A valine on a short helical stretch of the zinc finger CGNR domain-containing protein from Actinomycetes marked the centre of the site addressed by a 66-residue minibinder. All structures and binding effects described here were predicted by a model, and experiments might show otherwise.

Target sequence: MRFDSHVVDLLRVATNLVNTQTCRHAGGRPAESPTGAALRRELATVLVREGREPRVEERDAKVLARFARDARRVFEAAADEDFERAAAATNELLAWSRPAPRLDQHGSVWDLHFHGPTDRLGDGWAAGCAAALALAIGSERAGRLGVCSAPECDRVYVDLSKNGSRSFCSVTCQNRVKNTRHRLVRAPGR

Starting binder: SKEEDIEFLEEALEMIDNFGEADDEDVAVLEKEAYETFPSDDPDDAEELEEFLRRLDEVVEELRRR

This valine, V171, initially lay against binder A12, M15 and I16 of helix 1 and D26 and V29 of helix 2. Binder D5 and E33 formed salt bridges with target K178 on one side, while binder N18 and F19 met target L160 on the other. Throughout, R2, R12, T15 and all residues numbered above 66 belong to the target, and the rest belong to the binder. Each design was made from, and compared with, the best so far, termed the incumbent.

## Design 1: positions 8 and 26

With F8->Q and D26->S, predicted affinity was lowered relative to the starting binder. F8 had rested against target Q174, N175 and K178, and D26 had hydrogen-bonded to the backbone of V171 and T172. The mutant could not be placed reliably on the target, so its contacts were unknown, and either mutation may have been responsible.

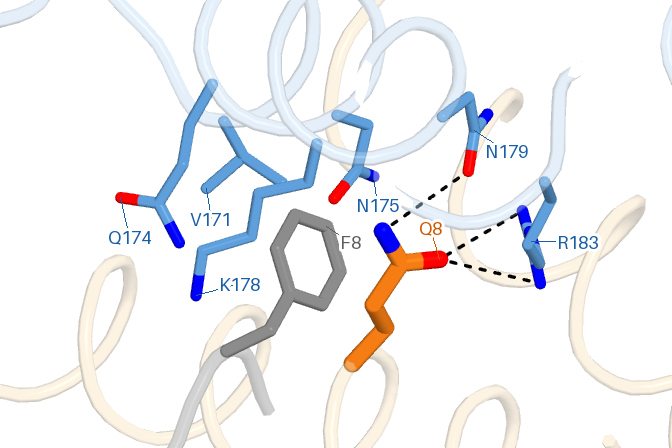
F8->Q, with the old side chain in gray, the new one in orange and target residues including Q174, N175 and K178 in blue. In every panel, a dashed line is a polar contact in that particular model; the text follows the consensus of the predictions, so the two can differ.

## Design 2: positions 18 and 29

N18->S and V29->I were introduced, and predicted affinity improved. S18 stayed against target L160, while I29 added T172 to the valine's contacts with V171 and N175. Its extra carbon may have filled space along the target helix, although the mutations were not tested apart. Binder E21 and E33 lost their packing against R12 and N175, respectively. Both mutations were carried forward.

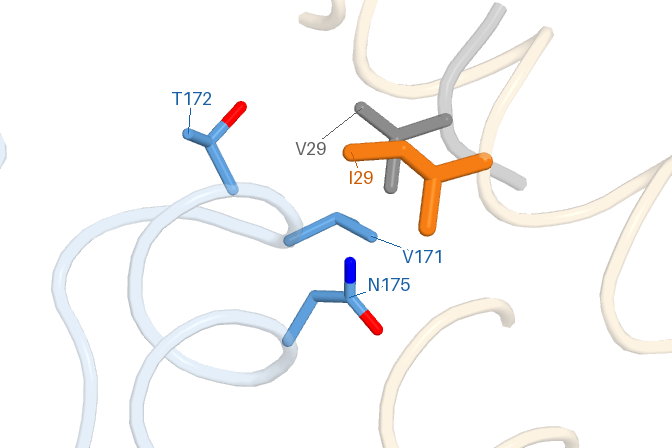
V29->I beside target V171, T172 and N175.

## Design 3: positions 15 and 19

M15->I with F19->N made modelled binding stronger. I15 kept contact with target S170 and Q174 and exchanged R166 for V171. F19 had lain against target R12 and T15, whereas N19 hydrogen-bonded to the C169 backbone, suggesting that a small amide suited this loop. The backbone hydrogen bond to R12 passed from position 19 to binder D17 and S18. This design became the incumbent.

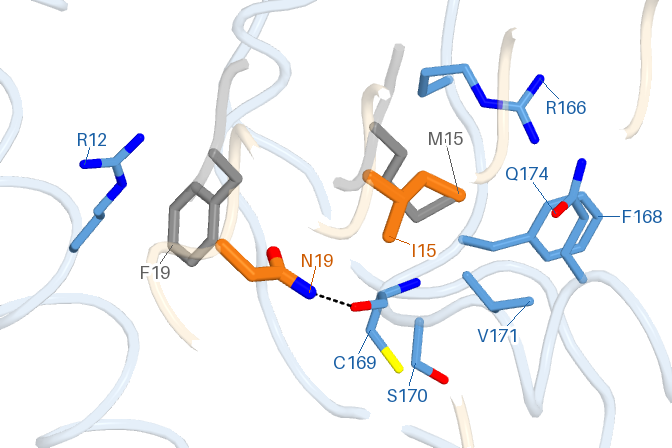
M15->I and F19->N with target R12, R166, C169, S170, V171 and Q174.

## Design 4: positions 17, 30 and 57

With D17->E, L30->V and D57->N, predicted affinity was raised. V30 settled against target V171, where leucine had made no lasting contact, plausibly extending the nonpolar cover around it. E17 lost the backbone hydrogen bond to R12, and position 57 in helix 3 had no stable target contact before or after. Binder E11 and E14 gained hydrogen bonds to the S167 backbone and S165, respectively. All three mutations were retained.

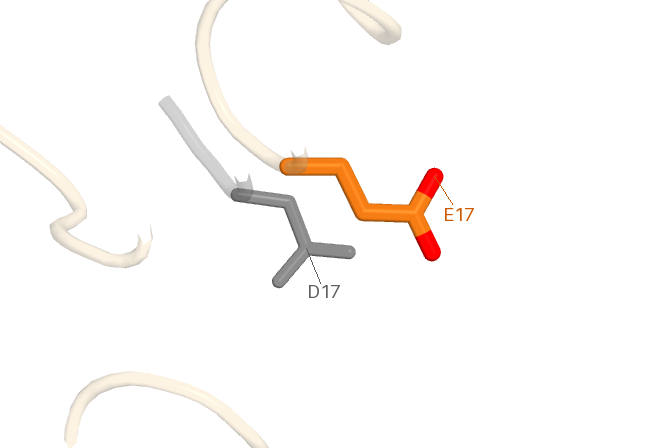
D17->E, with no target residue near enough to be drawn.

## Design 5: positions 15 and 16

I15->F and I16->F were introduced, and predicted affinity worsened sharply. Both isoleucines had touched target V171, with I15 also meeting R166, S170 and Q174. No dependable bound arrangement emerged, so crowding by the adjacent rings was only a possible explanation. The incumbent was kept.

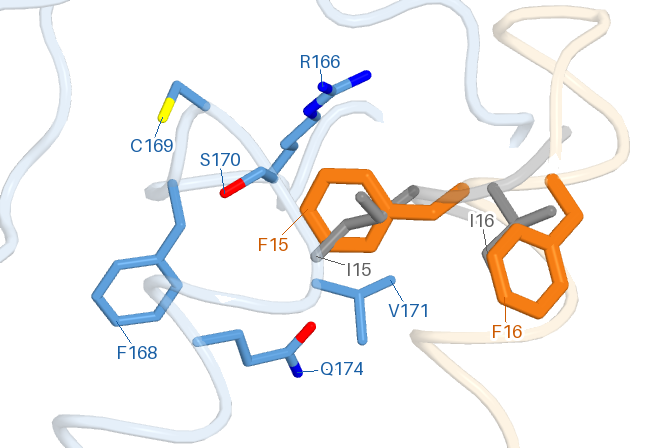
I15->F and I16->F with target R166, F168, S170, V171 and Q174.

## Design 6: positions 15 and 25

I15->Y with E25->L made computed binding much weaker. Y15 kept the isoleucine's partners and added target F168, but binder E11 lost its contacts with S167 and Q174, and E14 its hydrogen bond to N163. Position 25 only grazed T172 in either form. The bulky ring may have disturbed the seating of helix 1. Neither mutation was kept.

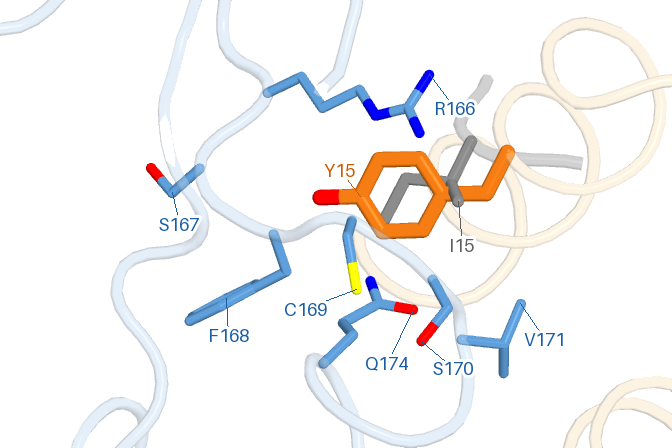
I15->Y among target R166, S167, F168, V171 and Q174.

## Design 7: positions 15, 18 and 19

With I15->M, S18->D and N19->E, predicted affinity fell far below the incumbent's. D18 and E19 each formed a salt bridge with target R166, but hydrogen bonds to the V158 and C169 backbone disappeared, and D18 sat near the like-charged D159. M15 added F168, accompanied by the same losses at binder E11 and E14 seen with tyrosine. Repulsion and the cost of burying carboxylates may have outweighed the salt bridges. The design was dropped.

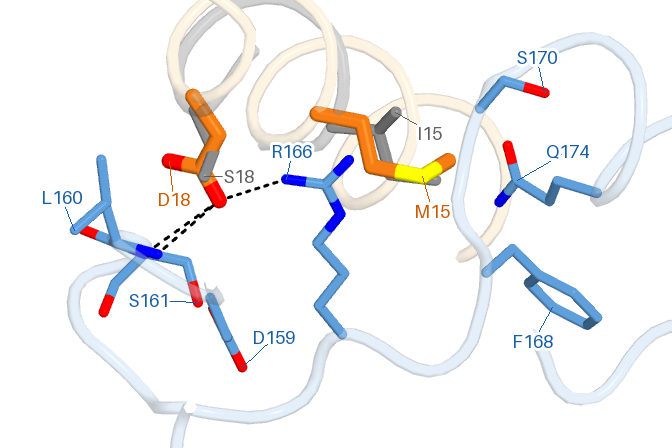
S18->D and I15->M with target D159, L160, S161, R166 and F168.

## Design 8: positions 11 and 14

E11->N and E14->D were introduced, and predicted affinity was essentially maintained. The shorter N11 lost the hydrogen bond to the target S167 backbone, while D14 stayed against S161 without bonding to N163 or S165. These polar contacts may have offered little advantage over bonds to water. The incumbent remained in place.

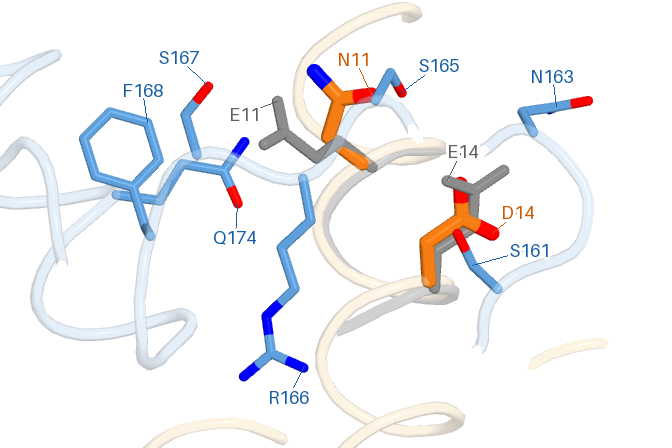
E11->N and E14->D near target S161, N163, S165, S167 and Q174.

## Design 9: positions 16 and 17

I16->M with E17->D made modelled binding weaker. M16 still touched target V171, and D17 regained its backbone hydrogen bond to R12. However, binder D26 lost its bonds to the V171 and T172 backbone, and I29 parted from T172. The longer methionine may have nudged helix 2 aside, though its effect was not isolated. Both mutations were discarded.

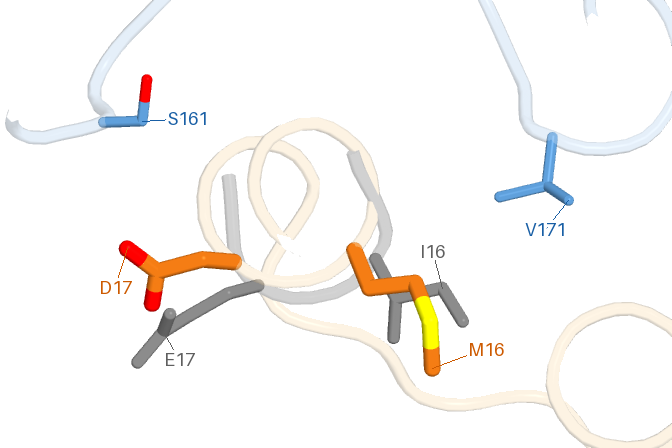
I16->M and E17->D with target S161 and V171.

## Design 10: positions 16, 18 and 26

With I16->S, S18->Y and D26->A, predicted affinity was greatly lowered. S16 and A26 scarcely reached target V171, and alanine could not replace the aspartate's hydrogen bonds. Y18 remained against L160 but lost the serine's bonds to R166 and the V158 backbone. Both the helix and loop contacts were thus eroded, and any of the mutations could have contributed. The incumbent stood.

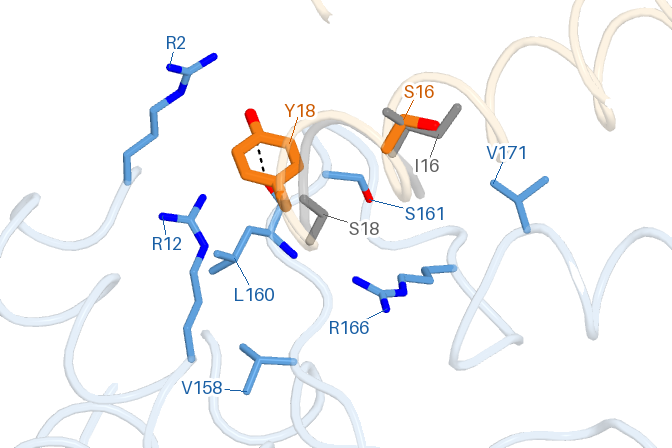
S18->Y and I16->S with target R12, V158, L160, R166 and V171.

## Design 11: positions 5 and 11

D5->I and E11->P were introduced, and expected affinity worsened. I5 gave up the salt bridge with target K178, and P11 retained only a glancing contact with Q174. Since asparagine had been tolerated at position 11, the missing charge pair or distortion of helix 1 by proline seemed likelier causes than the loss of the glutamate's contacts. Neither mutation was adopted.

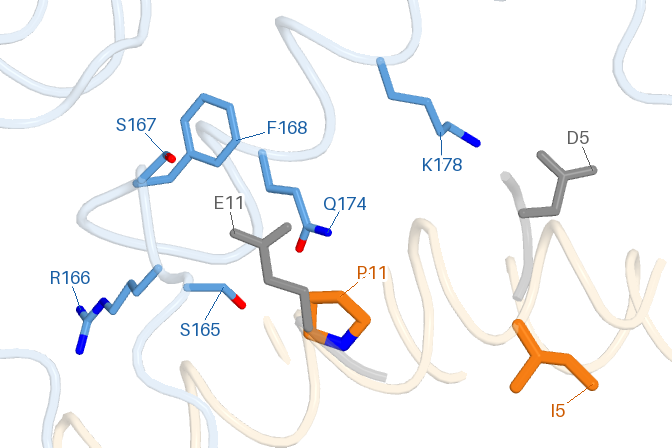
E11->P and D5->I with target S167, F168, Q174 and K178.

## Design 12: positions 18 and 19

S18->D with N19->F made predicted binding much weaker. D18 again paired with target R166 while approaching D159. F19 lost the amide's hydrogen bonds to R166 and the C169 backbone and only brushed R12 and C169. With I15 unchanged here, the result suggested that this loop preferred small, neutral polar partners. S18 and N19 were kept.

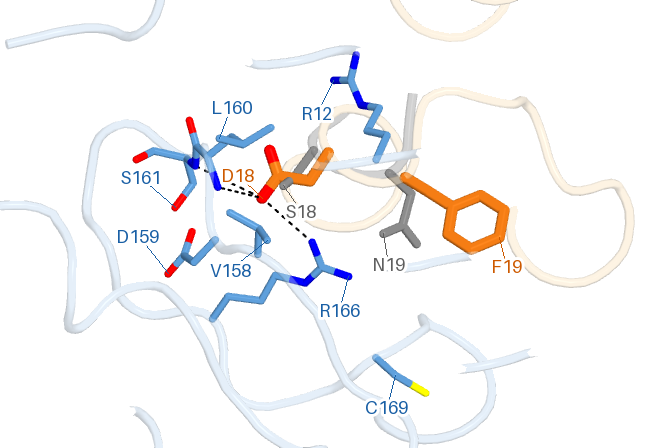
S18->D and N19->F with target R12, V158, D159, R166 and C169.

## Design 13: positions 11 and 14

With E11->K and E14->Q, predicted affinity was neither appreciably raised nor lowered. K11 merely skimmed target S165 and Q174, and Q14 kept S161 but lost the bonds to N163 and S165. As in design 8, binder S18 exchanged its bonds to V158 and R166 for one to the S161 backbone. Tolerance of even a charge reversal suggested that these glutamates contributed little. The incumbent was unchanged.

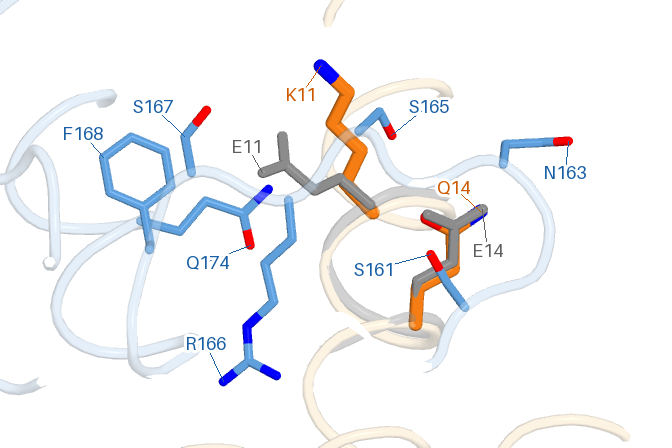
E11->K and E14->Q near target S161, N163, S165, S167 and Q174.

## Design 14: positions 14, 15 and 33

E14->S, I15->V and E33->R were introduced, and computed affinity worsened. The smaller V15 no longer reached target Q174. R33 replaced the salt bridge to K178 with packing and hydrogen-bonded to N175 and N179, while S14 bonded to D159 and S161. These new bonds apparently did not offset thinner packing or the lost charge pair. The design was set aside.

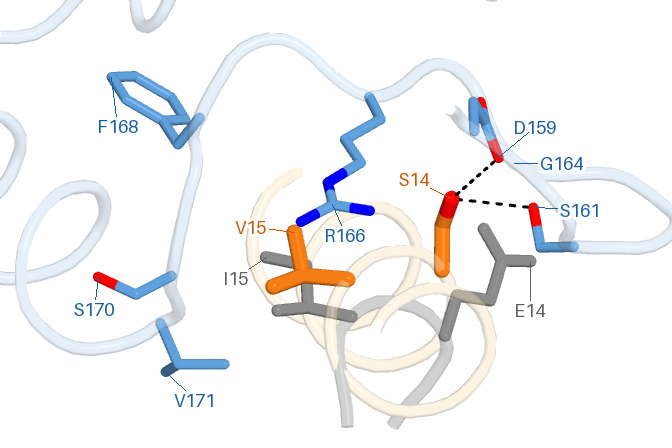
I15->V and E14->S with target D159, S161, R166, S170 and V171.

## Design 15: positions 26 and 29

D26->H with I29->Q made modelled binding much weaker. H26 still hydrogen-bonded to target T172 but lost the backbone bonds at the start of that helix, where free amide groups typically suit a carboxylate. Q29 made only marginal contact with N175, and binder A12, I16 and V30 all lost their packing against V171, suggesting that its enclosure had opened. Neither mutation was retained.

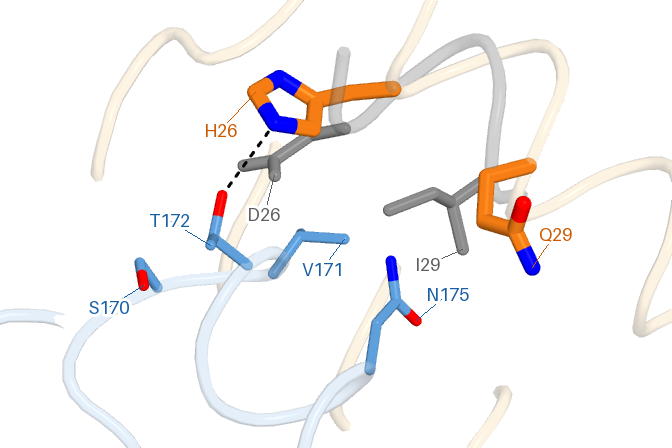
D26->H and I29->Q with target S170, V171, T172 and N175.

## The resulting binder

Design 4 was the best overall and was predicted to bind far better than the starting binder. It carried M15->I, D17->E, N18->S, F19->N, V29->I, L30->V and D57->N.

Final sequence: SKEEDIEFLEEALEIIESNGEADDEDVAIVEKEAYETFPSDDPDDAEELEEFLRRLNEVVEELRRR

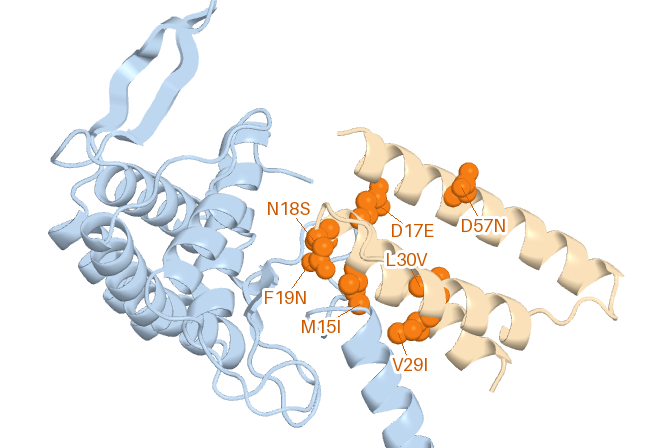
The whole final complex, with the target in pale blue, the binder in pale orange and side chains that differ from the start as orange spheres.

Because mutations were always combined, preferences at single positions remained inferences. The predictions favored an aliphatic cradle for target V171, formed by binder A12, I15, I16, I29 and V30, with D26 accepting hydrogen bonds from the V171 and T172 backbone. They favored small, neutral polar residues at positions 18 and 19, serine and asparagine, facing R166 and the backbone of V158, L160 and C169. An aromatic F8 against Q174, N175 and K178, with acidic D5 and E33 beside K178, completed the preferred interface, while positions 11 and 14 accepted several polar side chains.

The predictions disfavored designs that placed aromatics at 15 or 16 or otherwise replaced those isoleucines, put acids or large rings at 18 and 19, or removed the carboxylate at 26. Designs with glutamine at 8 or 29, proline within helix 1, or a missing acidic partner for K178 were also predicted to bind less well.